# Mutations in a nanobody modelled against an addiction module antidote protein

The target is an addiction module antidote protein from Gammaproteobacteria. Its modelled binding site is largely helical, with an aromatic and aliphatic patch flanked by acidic residues and histidines.

Target sequence: MTKVNAKRVNEITGDYEAWLISHLKNKKAALAHLQVALDEYQQDGDREAFMLSLRHVAIAQGGIAHLANETHLNRENLYRLLSGKGNPTLETLTTILRGMGMRIKLAVA

Starting binder, a 115-residue nanobody (VHH): QLQLVESGGGLVQAGGSMRLSCAASRNIAGFFMGWHRQAPGKQRELVAKILEDDTDYADSVKGRFTISRDNTKNTVYLQMNSLKVEDTAVYYCAAVRFTSLDTYWGQGTQVTVSS

Computed backbone of the complex, before any changes:
Amino acid sequence: MTKVNAKRVNEITGDYEAWLISHLKNKKAALAHLQVALDEYQQDGDREAFMLSLRHVAIAQGGIAHLANETHLNRENLYRLLSGKGNPTLETLTTILRGMGMRIKLAVA
Amino acid sequence: QLQLVESGGGLVQAGGSMRLSCAASRNIAGFFMGWHRQAPGKQRELVAKILEDDTDYADSVKGRFTISRDNTKNTVYLQMNSLKVEDTAVYYCAAVRFTSLDTYWGQGTQVTVSS
Repeated sequence: MTKVNAKRVNEITGDYEAWLISHLKNKKAALAHLQVALDEYQQDGDREAFMLSLRHVAIAQGGIAHLANETHLNRENLYRLLSGKGNPTLETLTTILRGMGMRIKLAVA
Repeated sequence: QLQLVESGGGLVQAGGSMRLSCAASRNIAGFFMGWHRQAPGKQRELVAKILEDDTDYADSVKGRFTISRDNTKNTVYLQMNSLKVEDTAVYYCAAVRFTSLDTYWGQGTQVTVSS
């Protein structure tokens, strides 16, 4: 019986994740990524996917520890929040975005 | 919820060419698309991946294989030229949603390169 190698499956996903993070080091690309993620969240309610997208941008733009320092947020709480299980307050979300050099703008749907 | 179906595999002589297709059941905009392969007794390996117009290839296939996508047809292609016996494998299409990294796989298509 041939089994799918669980570590190999994670490596395949990891290749795409690493490629994404490298792409997101460009600030314009990072902004576009978060815009897509927020649009998807508004359509499907998938907060975990949106928070994961924030995590990927945070990693690409200097790291989560760096973001915690820039925003004066507790490092451990920020890691937990960006794990995909977080539900930030509006204040926390805007603080994170400002730390990334970004702000929220509204558009007509 | 995304289904992927590979086609175009078969038997080909070394030095020959073959094109694989991967038809998606829905719009593939917003996904990384990729081709992976698994030879008998070996672990599955990345062959090629594409994000928008940006592509990446395994060293073993650079210059010989080309990945492309047609979002209007929800289809990804792998053009394989200058095929070698070492390219013999089951080829799998992968789709990775780039916001969540949810990953979807096809069932695979056999490519056999005879000397």

Residues are numbered sequentially along each chain, without an antibody numbering scheme. All structures and effects described here come from computational prediction, and none has been confirmed by experiment.

In the starting complex, binder residues F32, K49, L51, D54 and V96 gather around the target patch formed by Y16, W19, L20 and H23. The binder framework covers target I12, and CDR3 extends to target residues that include E17, H33, A37, E40 and H56. Each variant is made from, and compared with, the parent, meaning the best design up to that point.

## V96F

Predicted affinity falls with V96F in CDR3. The parent's valine rests against target Y16, whereas the phenylalanine variant cannot be placed reliably on the target. The ring may be too large for the space beside Y16, but there are no dependable new contacts to support this. V96 is retained.

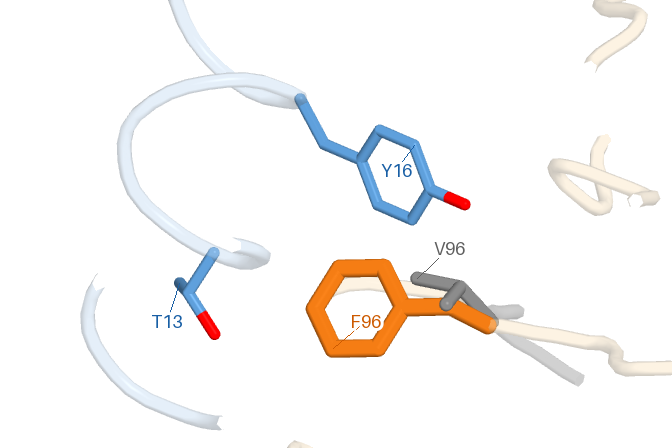
V96F is shown near target T13 and Y16, with the old side chain in gray, the new one in orange and target residues in blue. Dashes in these pictures mark polar contacts in a single prediction; the text counts only contacts that most of the models share.

## L101I

The CDR3 mutation L101I is expected to hurt binding. Leucine contacts target E17 and H56, and isoleucine keeps both while also reaching T13. The contacts therefore do not explain the loss, although branching closer to the backbone may suit this part of the loop less well. The parent is unchanged.

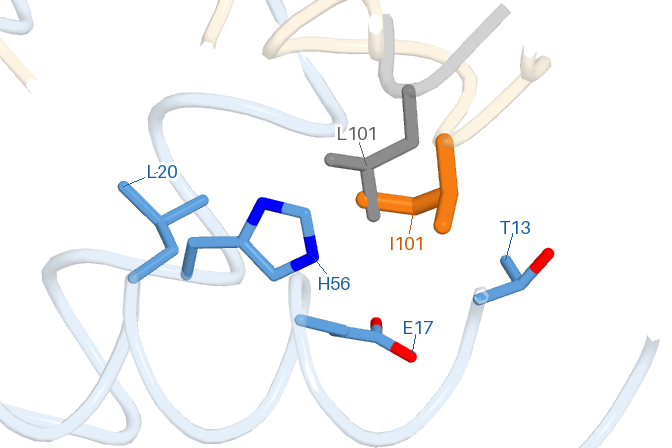
L101I is shown with target T13, E17, L20 and H56.

## F32H and V96L

With F32H in CDR1 and V96L in CDR3, predicted affinity is far lower. In the parent, F32 lies against target Y16, W19 and L20, and V96 also meets Y16. The variant yields no trustworthy bound arrangement. A more polar ring at 32 and a longer side chain at 96 could each disturb this hydrophobic patch, but their effects cannot be separated. Neither is kept.

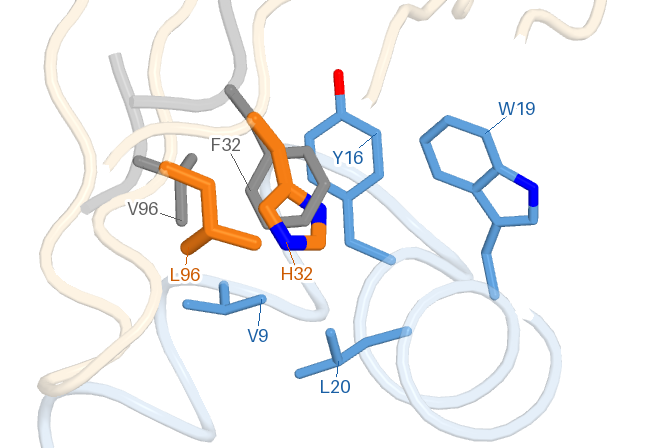
F32H and V96L are shown with target V9, Y16, W19 and L20.

## D54L and T99I

The predicted effect of pairing D54L in CDR2 with T99I in CDR3 is negative. Leucine at 54 keeps the aspartate's contact with target W19 and adds H23, while binder L101 gains target T13. Isoleucine at 99 stays against target A37 and reaches A49, but the threonine's hydrogen bond to E40 and the backbone hydrogen bond to S53 both disappear.

Those lost bonds plausibly outweigh the added nonpolar contact, although either mutation could be responsible. The pair is dropped.

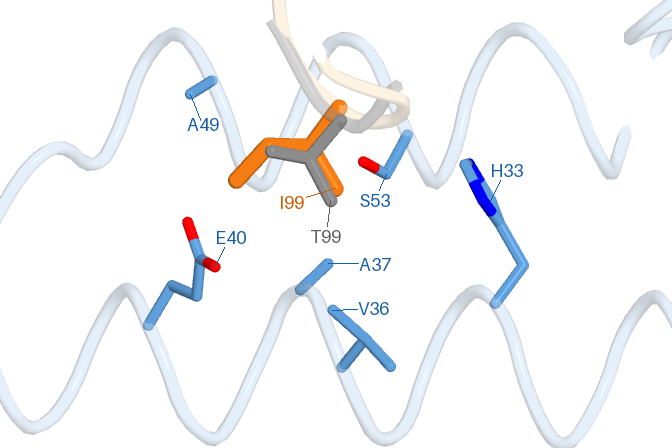
T99I is shown with target H33, V36, A37, E40, A49 and S53.

## F32W

By the model, F32W makes the nanobody less likely to bind. Tryptophan meets the same target residues as phenylalanine, namely Y16, W19 and L20, and binder T103 gains a contact with target T13. No lost contact accounts for the result. One inference is that the larger indole fits the patch less comfortably without reaching any new partner. The parent keeps F32.

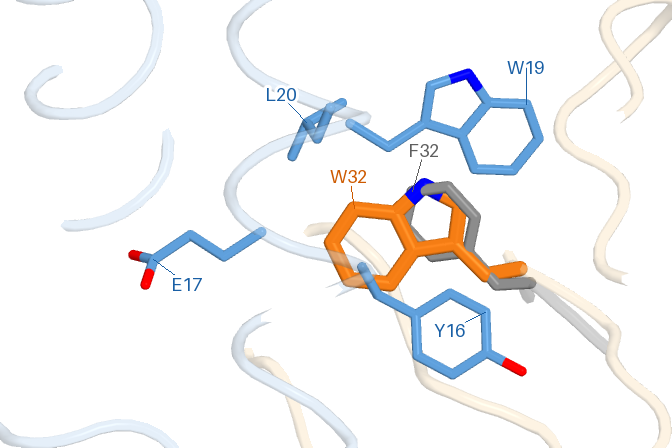
F32W is shown beside target Y16, E17, W19 and L20.

## F98A

Predicted affinity rises with F98A in CDR3. The phenylalanine lies against target H33, while the alanine only grazes L20 and H33. Because direct contact diminishes, it does not explain the gain. The bulky ring may have crowded the interface or constrained the loop, so that its contact cost more than it contributed. This variant becomes the parent.

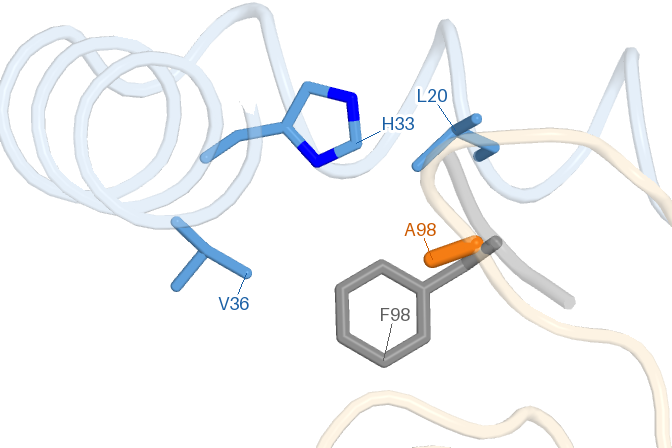
F98A is shown with target L20, H33 and V36.

## T55M

T55M in CDR2 leaves predicted affinity about the same. Threonine makes only glancing contact with target W19, and so does methionine. The position appears to lie at the rim of the interface, where the longer nonpolar side chain finds little to cover. T55 stays.

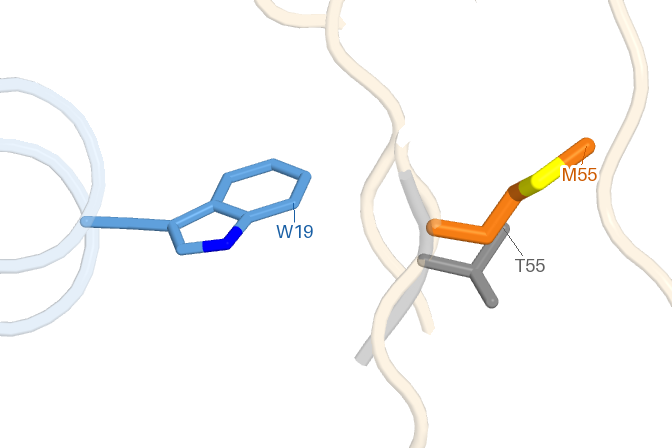
T55M is shown near target W19.

## T99S

The T99S variant has lower predicted affinity. Serine preserves the hydrogen bond to target E40, the backbone hydrogen bond to S53 and the contact with A37, but loses threonine's close packing against E40. Elsewhere, binder D54 gains a hydrogen bond to target H23, and binder L101 loses target L52.

Taken with the earlier isoleucine, which came with another mutation, this suggests that position 99 uses both the hydroxyl and the methyl group of threonine. T99 is retained.

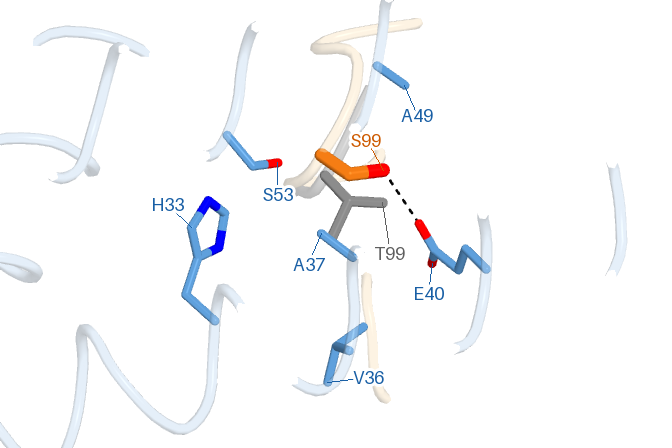
T99S is shown among target H33, V36, A37, E40, A49 and S53.

## R97N

R97N in CDR3 has a negative predicted effect. The parent's arginine forms a salt bridge with target E40, which the shorter, neutral asparagine scarcely reaches. Binder T99 also loses its packing against E40 while gaining target H33. Removing a positive charge beside an acidic residue is the likely cost, and the mutation is not carried forward.

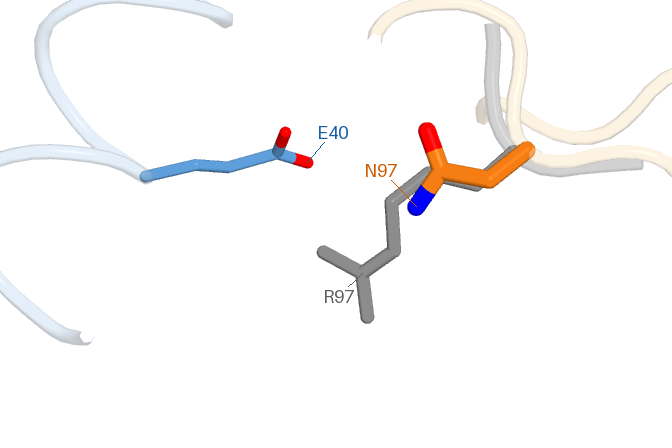
R97N is shown with target E40.

## L51Y and L101M

Together, L51Y in CDR2 and L101M in CDR3 are expected to help binding. Tyrosine at 51 keeps the leucine's contacts with target W19 and H23. Methionine at 101 retains target T13, E17, L52 and H56 and adds Y16. Binder D54 now lies against target H23 and hydrogen bonds to it, while binder Q43 loses target R8.

An aromatic ring may suit the W19 and H23 surface, and a flexible, unbranched methionine may settle more easily among its neighbours. Neither mutation is tested alone, so the credit belongs to the pair. Both join F98A in the new parent.

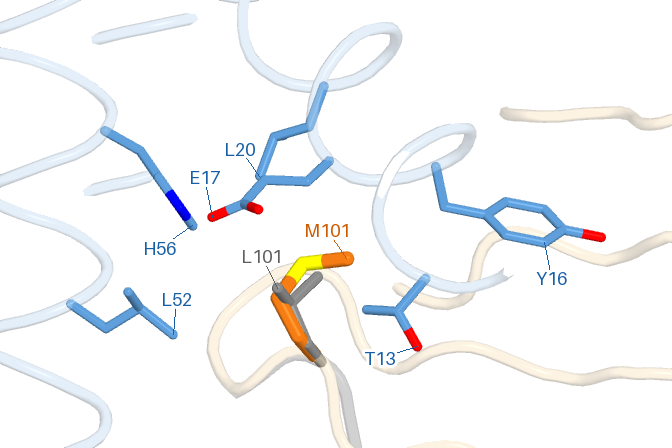
L101M is shown with target T13, Y16, E17, L20, L52 and H56.

## I28F

The predicted effect of I28F in CDR1 is roughly neutral. Neither side chain makes a persistent contact with the target, consistent with a position outside the interface. Binder M101 loses its contacts with target Y16 and H56, with no clear effect on the outcome. I28 is kept.

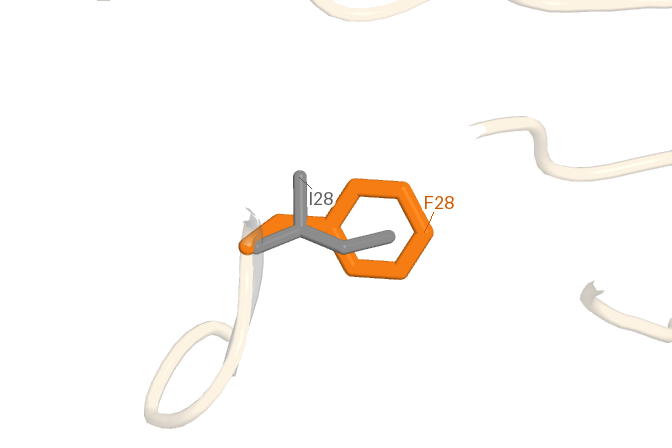
I28F is shown with no target residue close enough to be drawn.

## M101E

Predicted affinity falls sharply with M101E. Methionine sits among target T13, Y16, E17, L52 and H56, whereas glutamate keeps only the packing against L52 and brings its negative charge close to E17. The nanobody shifts on the target, with binder H36 losing its packing against Y16 and binder T99 its packing against E40. Charge repulsion, along with the loss of nonpolar surface, probably drives the change. M101 remains in the parent.

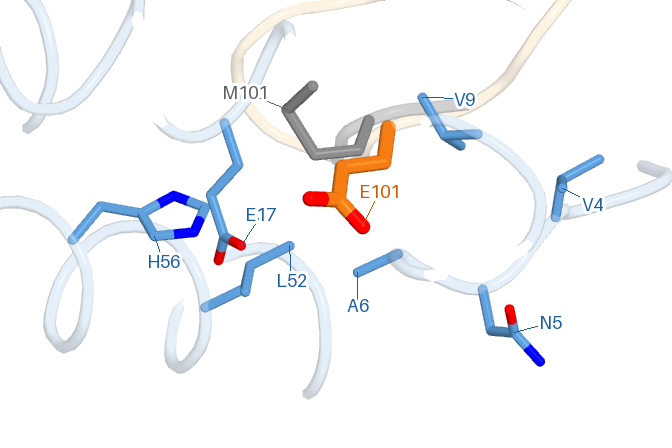
M101E is shown with target residues including V9, E17, L52 and H56.

## K49V and M101K

A variant carrying K49V in CDR2 and M101K is much less likely to bind, by the model. In the parent, K49 lies along target Y16 and W19, and M101 spans the region from target T13 to H56. No reliable complex is obtained for the variant, so its contacts cannot be interpreted.

Lysine at 101 might seem a natural partner for target E17, but partly burying a charge is costly, and valine at 49 may be too short to cover the aromatic rings. Either could contribute, and both are discarded.

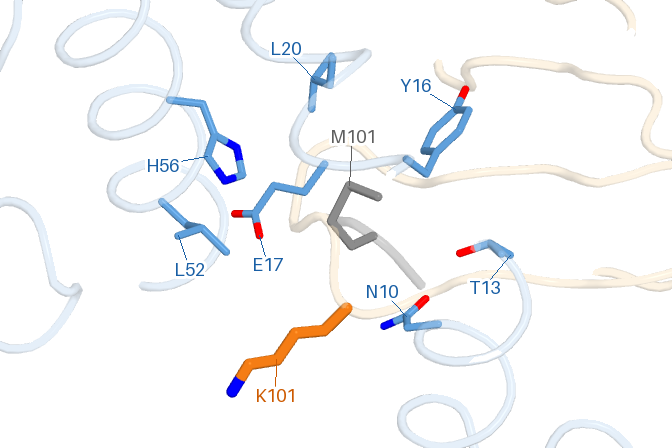
M101K is shown with target residues including T13, Y16, E17, L52 and H56.

## K49R

With K49R, predicted affinity is essentially unchanged. Arginine keeps the lysine's contacts with target Y16 and W19 and adds a hydrogen bond to the backbone of D15, while binder D54 loses W19. Either long, positively charged side chain seems able to lie along these rings, and the extra hydrogen bond brings no evident net benefit. K49 stays.

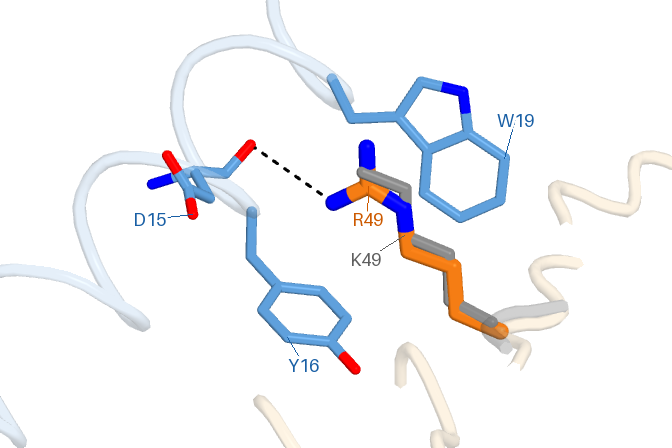
K49R is shown beside target D15, Y16 and W19.

## F32M

Predicted affinity is higher with F32M. Methionine touches target Y16, W19 and L20, just as phenylalanine does, and the visible changes are in CDR2. Binder Y51 gains target L20, and binder E52 settles against target H23 and hydrogen bonds to it. Binder D54 gives up its packing against W19 and H23.

A slimmer, flexible hydrophobic side chain at 32 may allow the neighbouring loop to seat better on the patch. The mutation is carried into the parent.

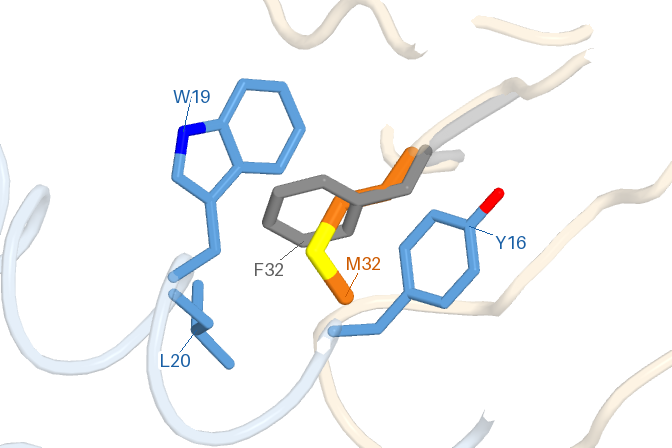
F32M is shown with target Y16, W19 and L20.

## M32W and A98S

The combination of M32W and A98S is expected to hurt binding severely. Tryptophan at 32 keeps target Y16 and W19 but loses L20. In this parent A98 also rests on L20, whereas serine only brushes L20 and H33. Binder H36 loses target I12, and binder M101 loses target L52.

Extra bulk at 32 and added polarity at 98 may both loosen the fit around L20. This agrees with the earlier F32W result, though the share due to each mutation is unknown. Neither is kept.

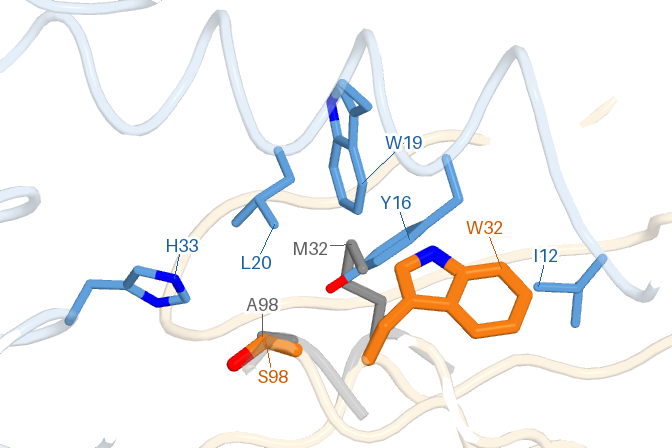
M32W and A98S are shown with target I12, Y16, W19, L20 and H33.

## D102Q

D102Q in CDR3 makes little difference to predicted affinity. Although the position adjoins binder M101, neither aspartate nor glutamine engages the target consistently, which may explain why removing the charge matters so little. The parent stands.

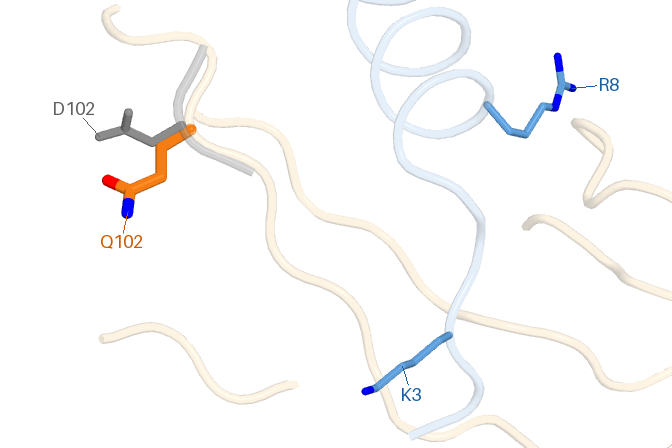
D102Q is shown with target K3 and R8.

## The design carrying F32M, L51Y, F98A and L101M

The best design in the series combines F32M, L51Y, F98A and L101M. Its predicted affinity is far higher than that of the starting nanobody, and its interface is modelled with confidence.

Final sequence: QLQLVESGGGLVQAGGSMRLSCAASRNIAGFMMGWHRQAPGKQRELVAKIYEDDTDYADSVKGRFTISRDNTKNTVYLQMNSLKVEDTAVYYCAAVRATSMDTYWGQGTQVTVSS

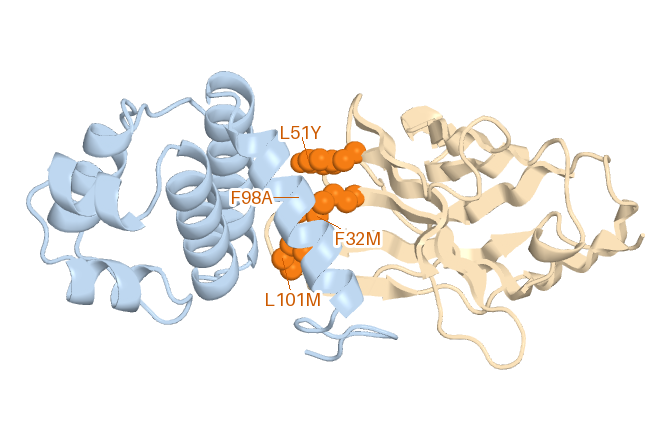
The whole final complex is shown with the target in pale blue, the binder in pale orange and the side chains that differ from the start as orange spheres.

## What the predictions favor

The predictions favor a binder that covers target Y16, W19 and L20 closely without excess bulk. Methionine is preferred at binder position 32, ahead of phenylalanine and tryptophan. Valine at 96 and alanine at 98 each fare better than phenylalanine, and lysine or arginine serves at 49. Tyrosine at 51, favored together with methionine at 101, extends the cover to target H23, which also hydrogen bonds with binder E52 and D54. Framework residues H36 and W105 cover target I12, though neither is varied here.

Around target E40, the preference is for specific polar partners: arginine at binder position 97 for a salt bridge, and threonine at 99 for both hydrogen bonding and packing. Position 101 appears to need a flexible, uncharged side chain despite lying near target E17, while the mutations at 28, 55 and 102 make little difference. The predictions argue against large rings at 32, 96 and 98, against giving up the interactions with E40, and against charge at 101, most clearly a negative one.